Substitutions in a minibinder against a phycobilisome protein

The surface covered by the binder was a broad, mostly helical stretch of a phycobilisome protein from Cyanophyceae. It ran from the target's N-terminal helix and a short loop across the following helices, where leucines and isoleucines lay among charged side chains. The binder was a 90-residue minibinder with three helices. All structures and binding effects described here were computed, and none should be taken as an experimental result.

Target sequence: MYPEIRAILDDAEERYLRLEEIVALKHHVSSFAQRLQVYEVLRDNEIAIFQPIADQLLVAFPQHKQETIERALKNWLGTLRYCAMAMLLNNPMFLQHRLLEWLTDIIQVHQTQGIDTTLYQFLITRLPEILAEEQMALLQPFLAQVEQAVMGTCSAATVPA

Starting design: GPYDGLSPEEADNLRNLIKRLREEELKNSPAARKREAMIPKIVAEIIAYDAEFNAFPANLPGLSEAEASRQGKSLWRQQLAWKEKIKAVP

Structure prediction before any mutation:
């Protein structure tokens, strides 16, 4: 997408844009306006999104130190921010390079797969309470990328008895 | 619940856990502070871009092909510019 836009502008430097190129621009901009609204909702409601999740984690994992729960929450605050930025850019490779290449290492090092899986489930339950269905649709592909990384980490960590 | 058996202060700390984690991050991380400074400026740029683009279709029937092309190219270049700024956010 990004290189394609740059190539079109470079090629058209000395010519008029074709109608299909103008239509493609209109489509891209409409998508960005919707994506910006979702981005701002996520940014401005981090406390409303995550405080109920924090409460649920404290109940679900009373055996864990509060420090362990807090570390997971910090990681997932960051994870959602990267998802929001990737969604705003409409760029799954941004998410892959900025977060997912090392997210699995963090989960394995801290041995928090159970907490991270549960937190993800609480997050995908909470987000539709904040976002409309069409807004969730913009974010969903990036949440799916994160889900694959988290579930792949759990699968990779499983050892048969 | 999660606050049972806690002092009022301890319960208040848990009720404000996410707020405290966000404040702690800004306090302790120069990268987080830079991000917080950059994001509002980039968002303002996108909002201004969106307003200009939304005005573009209303003007299109009154524009020559050359003028429509020039404005379309300007809008695409602005889009690329703010995307690059987002990618540079720490």
């Amino acid at each position: 997408m990004y290189p394609e836009i740059r190539a079109i502008l470079d090629d058209a430097e000395e010519r008029y844009l074709r109608l299909e190129e103008i239509v493609a621009l209109k489509h891209h901009v409409s998508s960005f306006a919707q994506r910006l609204q979702v981005y701002e909702v996520l940014r401005d409601n981090e406390i409303a999104i995550f405080q109920p999740i924090a409460d649920q984690l404290l109940v679900a994992f009373p055996q864990h130190k509060q420090e362990t729960i807090e570390r997971a929450l910090k990681n997932w605050l960051g994870t959602l921010r990267y998802c929001a930025m990737a969604m705003l850019l409409n760029n799954p490779m941004f998410l892959q390079h900025r977060l997912l290449e090392w997210l699995t290492d963090i989960i394995q090092v801290h041995q928090t797969q159970g907490i991270d899986t549960t937190l993800y489930q609480f997050l995908i339950t909470r987000l539709p309470e904040i976002l409309a269905e069409e807004q969730m649709a913009l974010l969903q592909p990036f949440l799916a990328q994160v889900e694959q990384a988290v579930m792949g980490t759990c699968s990779a960590a499983t050892v048969p008895a | 619940g999660p606050y049972d058996g806690l002092s009022p202060e301890e319960a208040d700390n848990l009720r404000n856990l996410i707020k405290r984690l966000r404040e702690e991050e800004l306090k302790n991380s120069p990268a987080a502070r830079k991000r917080e400074a950059m994001i509002p400026k980039i968002v303002a740029e996108i909002i201004a871009y969106d307003a200009e683009f939304n005005a573009f279709p209303a003007n299109l029937p009154g524009l020559s092909e050359a003028e429509a092309s020039r404005q379309g190219k300007s809008l695409w270049r602005q889009q690329l510019a703010w995307k690059e700024k987002i990618k540079a956010v720490p």

Each mutant was made from the best design so far and compared with it. Substitutions always refer to the binder.

L80F replaced a third-helix leucine that lay against target Ile5, Arg6 and Leu9. The predicted effect was negative, and the leucine stayed. Phenylalanine kept only the Arg6 contact, suggesting that the rigid ring fitted this helix less well than a branched chain.

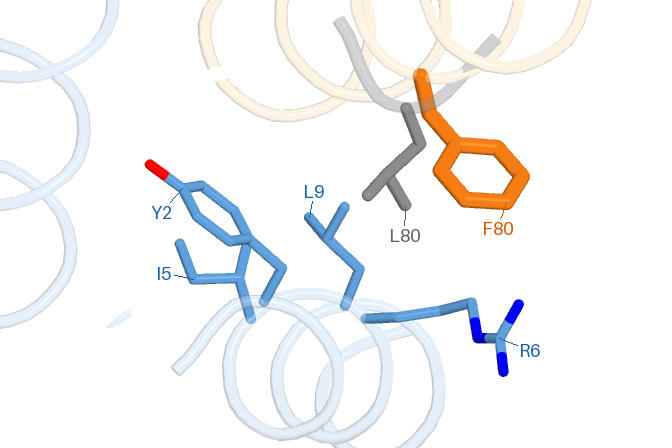
L80F beside target Ile5, Arg6 and Leu9, with the old side chain gray, the new one orange and target residues blue. In every panel, a dashed line is a polar contact in that particular model; the discussion ignores those that don't recur across predictions.

Y3K changed a loop tyrosine that hydrogen-bonded to target Asp55. This mutant was predicted to bind more weakly and was dropped. Lysine found no stable partner despite its complementary charge, and binder Pro2 lost target Val59, so the tyrosine probably helped anchor the loop.

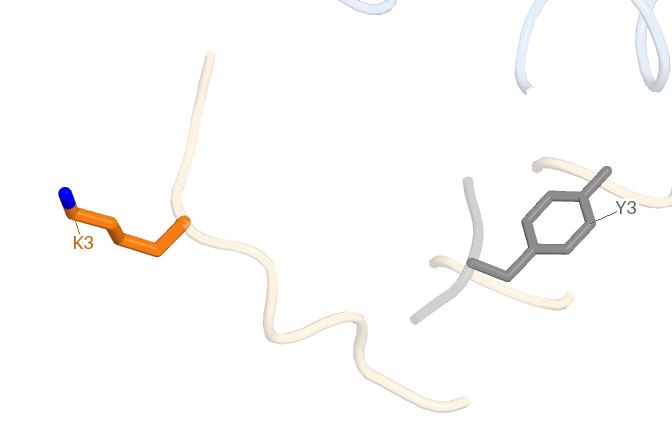
Y3K, with the old binder laid onto the new pose.

R22H and V43Y came together. First-helix Arg22 formed a salt bridge with target Glu46 while lying near target Arg81, and second-helix Val43 touched target Leu36. Predicted affinity decreased, and neither was kept. His22 hydrogen-bonded to Glu46 and touched target Ile47, while Tyr43 added target Glu40. Losing the salt bridge may have mattered, but the two effects could not be separated.

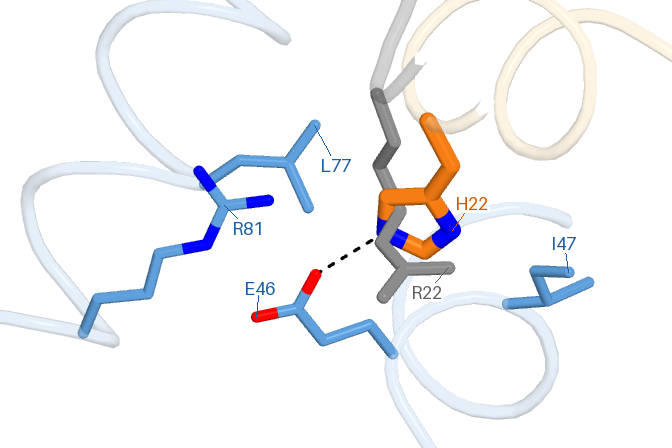
R22H among target Glu46, Ile47, Leu77 and Arg81.

E25W and K73T removed two charges. Glu25 had paired with target Arg81, while Lys73 had touched target Leu9, Ala12 and Leu17 and hydrogen-bonded to the backbone of Ala12 and Arg15. The pair was expected to hurt greatly and was discarded. Trp25 rested against Arg81, and Thr73 touched only Leu9. The lost salt bridge, the lost hydrogen bonds or both could have been responsible.

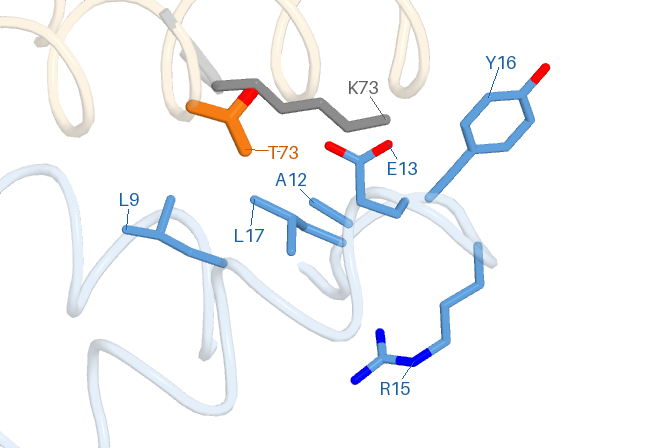
K73T near target Leu9, Ala12, Arg15 and Leu17.

W76M and K83Y both altered the third helix, where Trp76 contacted target Ile8, Leu9 and Leu25, and Lys83 contacted target Tyr2, Phe32 and Leu89. Predicted binding was about the same, so the starting design remained. Met76 added target Ile5 and Leu17, while Tyr83 exchanged Phe32 for a hydrogen bond to target Asn91. Gains and losses may have balanced.

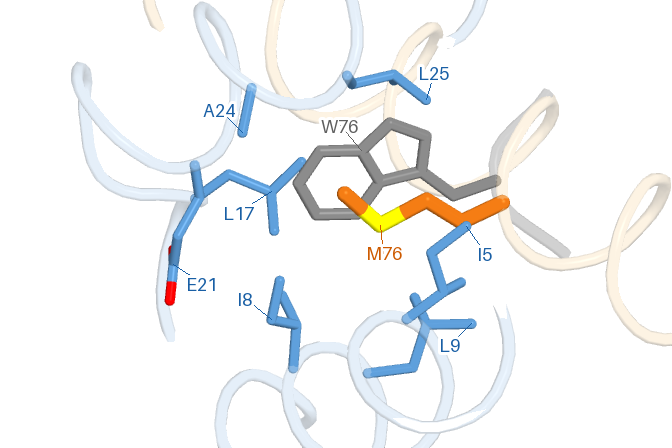
W76M against target Ile5, Ile8, Leu9, Leu17 and Leu25.

P57F replaced a second-helix proline that touched target Lys26. The mutant was predicted to bind more tightly and became the best design so far. Phe57 reached target Ile22 and Leu25 as well as Lys26, probably burying nonpolar surface that proline could not cover. Removing a proline may also have suited the helix.

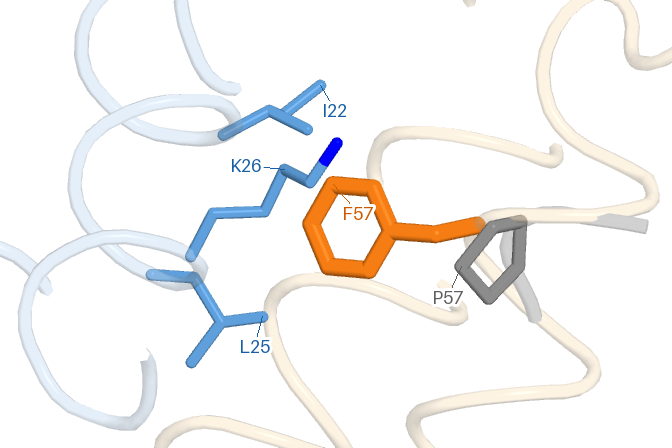
P57F beside target Ile22, Leu25 and Lys26.

W76M was then made alone. In this design, Trp76 touched target Ile5, Ile8, Leu9, Ala24, Leu25 and His28. The predicted effect was neutral, and tryptophan stayed. Methionine gave up Ala24 and His28 but reached target Leu17, so a flexible nonpolar chain seemed an adequate replacement.

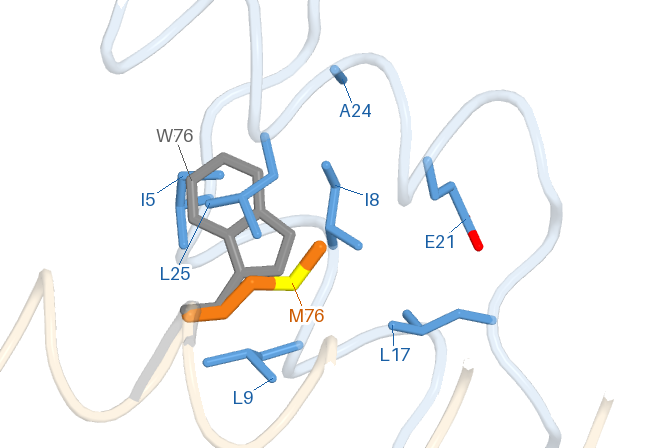
W76M among target Ile5, Leu17, Ala24 and Leu25.

V43I lengthened a valine that only grazed target Leu36, Tyr39, Glu40 and Arg43. Predicted affinity hardly moved, and the substitution was set aside. Isoleucine settled against Leu36 and Tyr39, but one extra carbon apparently added too little here.

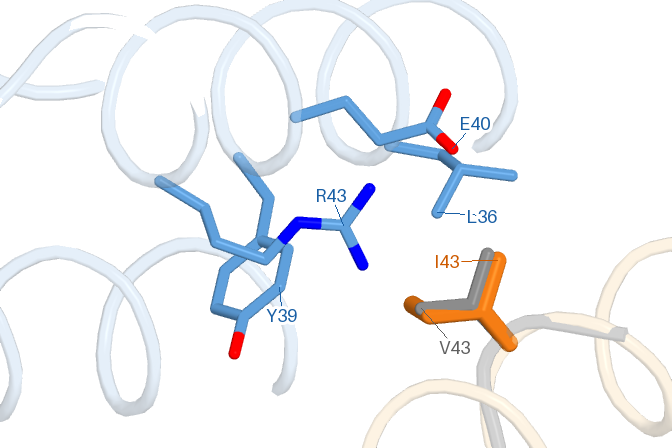
V43I facing target Leu36, Tyr39, Glu40 and Arg43.

F53A removed a second-helix ring that contacted target Leu25, Lys26 and Val29. The predicted effect was positive, and Ala53 was carried forward with Phe57. Alanine touched only Val29, but Phe57 gained Val29 while leaving target Ile22, and binder Val43 and Ile47 met target Leu36. Two rings one turn apart may have crowded each other, so that removing one let the helix settle.

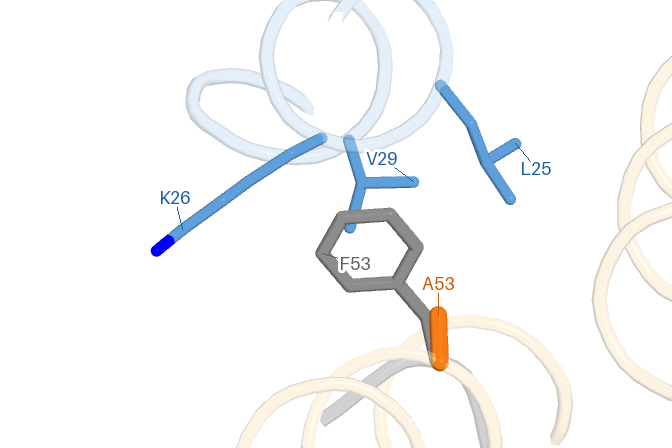
F53A beside target Leu25, Lys26 and Val29.

W76M was repeated on this new background, where Trp76 had its earlier contacts plus a hydrogen bond to the backbone of target Glu21. Modelled binding was essentially unchanged, and methionine was not adopted. That bond disappeared, but Met76 and binder Ser69 both gained packing against target Leu17, which perhaps compensated.

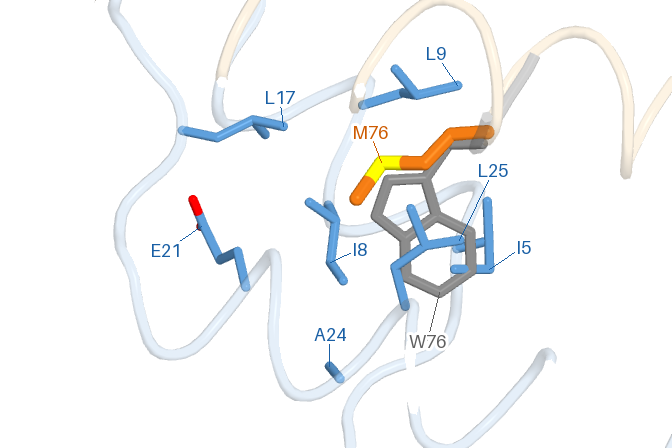
W76M near target Leu9, Leu17, Glu21 and Leu25.

A66Y enlarged a third-helix alanine that rested on target Tyr16. It was expected neither to help nor to hurt, so alanine remained. The tyrosine still touched only Tyr16, which suggested that the extra bulk found little more to cover on this loop.

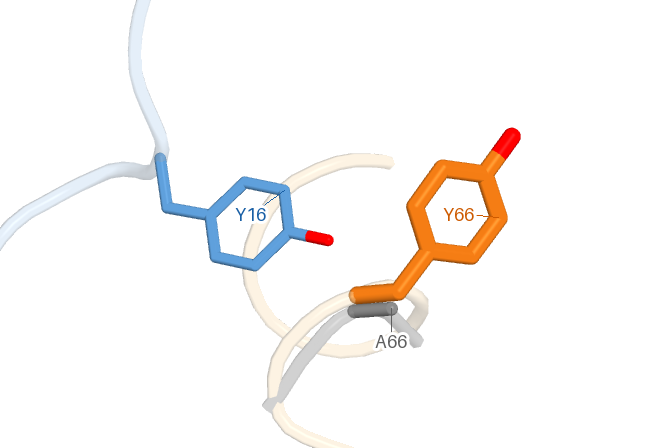
A66Y next to target Tyr16.

L21D put an acid in place of a first-helix leucine lying against target Glu70 and Lys74. Predicted affinity decreased sharply, and leucine was retained. Asp21 kept Lys74 and formed a salt bridge with target Arg81, but the binder shifted and its Tyr3 lost the hydrogen bond to target Asp55. Leucine probably suited the nonpolar stems of these charged side chains, whereas aspartate would be costly to bury and could repel Glu70.

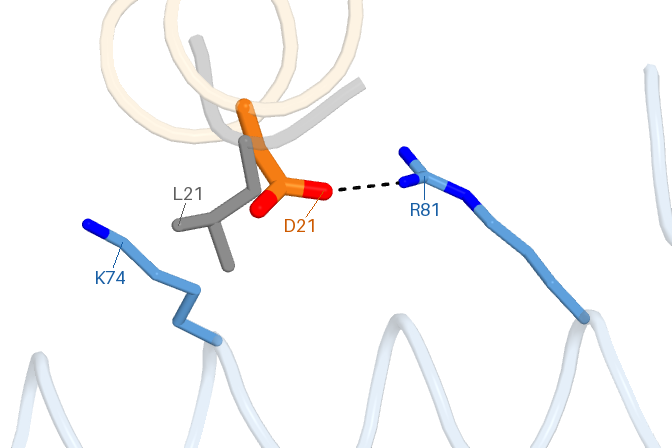
L21D near target Lys74 and Arg81, with the old binder laid onto the new pose.

W76A cut back the tryptophan that spanned target residues from Ile5 to His28 and bonded to the Glu21 backbone. The mutant was predicted to bind about as well and was not taken forward. Alanine touched only target Leu9, while binder Ser69 and Lys73 gained target Leu17 and Leu9, respectively. The contacts did not explain why so large a loss was tolerated.

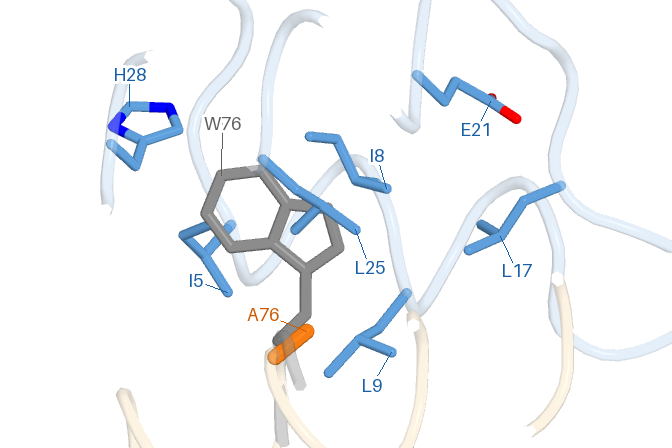
W76A facing target Ile5, Leu9, Glu21 and His28.

V43I and W82I were combined, changing a valine that now touched target Leu36 and a third-helix tryptophan against target Phe32. Predicted affinity increased, and both entered the best design so far. Ile43 added target Glu40, Ile82 kept Phe32, and binder Ile46 and Ile86 also reached Phe32. The smaller residue at 82 may have let its neighbours approach. V43I alone had been neutral, but on an earlier background, so neither substitution could take sole credit.

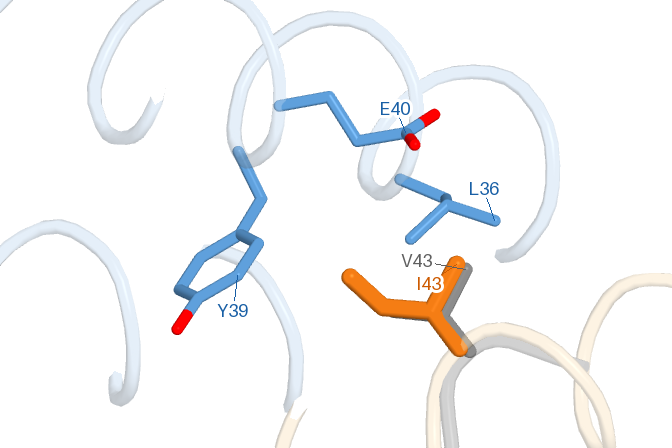
V43I beside target Leu36, Tyr39 and Glu40.

R22E and L75W reversed the charge between target Glu46 and Arg81 and enlarged a third-helix leucine touching target Leu25. The predicted effect was negligible, and both were left out. Glu22 paired with Arg81 but sat near Glu46, apparently trading one attraction and repulsion for another. Trp75 contacted only Leu25, as leucine had.

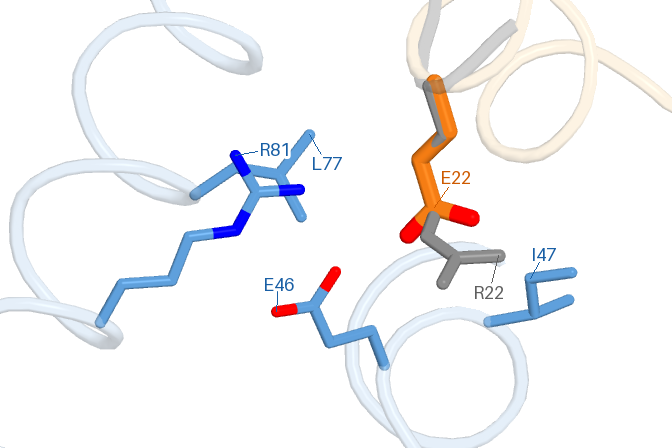
R22E with target Glu46, Ile47, Leu77 and Arg81.

Q79Y replaced a third-helix glutamine that lay against target Phe32. Predicted affinity stayed level, and glutamine was kept. Tyrosine added target Ile5 and His28, hydrogen-bonding to the latter, and the contacts did not reveal why this brought no benefit.

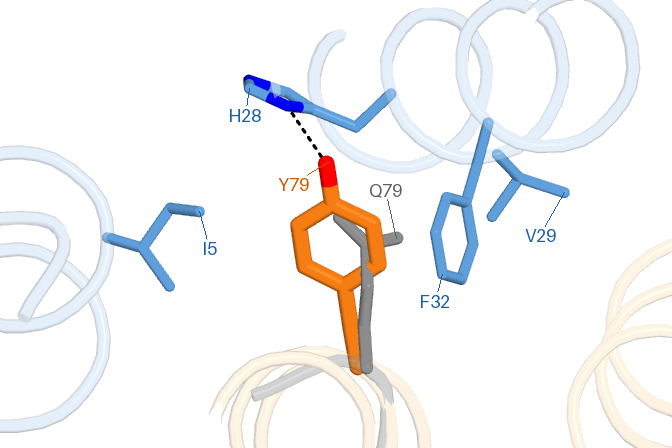
Q79Y among target Ile5, His28, Val29 and Phe32.

The best design overall carried V43I, F53A, P57F and W82I. It was predicted to bind far more tightly than the start, with a confidently modelled interface.

Final design: GPYDGLSPEEADNLRNLIKRLREEELKNSPAARKREAMIPKIIAEIIAYDAEANAFFANLPGLSEAEASRQGKSLWRQQLAIKEKIKAVP

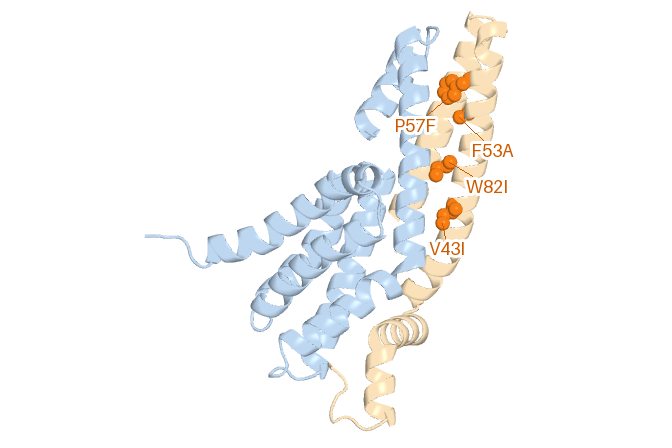
The final complex, with the target pale blue, the binder pale orange and side chains that differ from the start as orange spheres.

Against this target, the predictions favored nonpolar side chains sized to fit together. These were an aromatic ring at binder position 57 over target Leu25, Lys26 and Val29, a small neighbour at 53, and isoleucines jointly at 43 and 82 against target Leu36 and Phe32. They also favored keeping leucine at 21 and 80 and tyrosine at 3. Binder Arg22, Glu25 and Lys73 supplied salt bridges or backbone hydrogen bonds that seemed worth preserving, although each was changed only alongside another residue, and glutamate at 22 was tolerated. Binder Ile18 and Ile86 packed broadly but were never varied.

The predictions argued against an acid at 21, phenylalanine at 80, lysine at 3, and the pairs R22H with V43Y and E25W with K73T. Larger rings at 66, 75 and 79 offered no predicted advantage in the mutants tried, and position 76 accepted tryptophan, methionine or alanine. Overall, the models favored a good fit among neighbouring side chains over bulk or added contacts alone.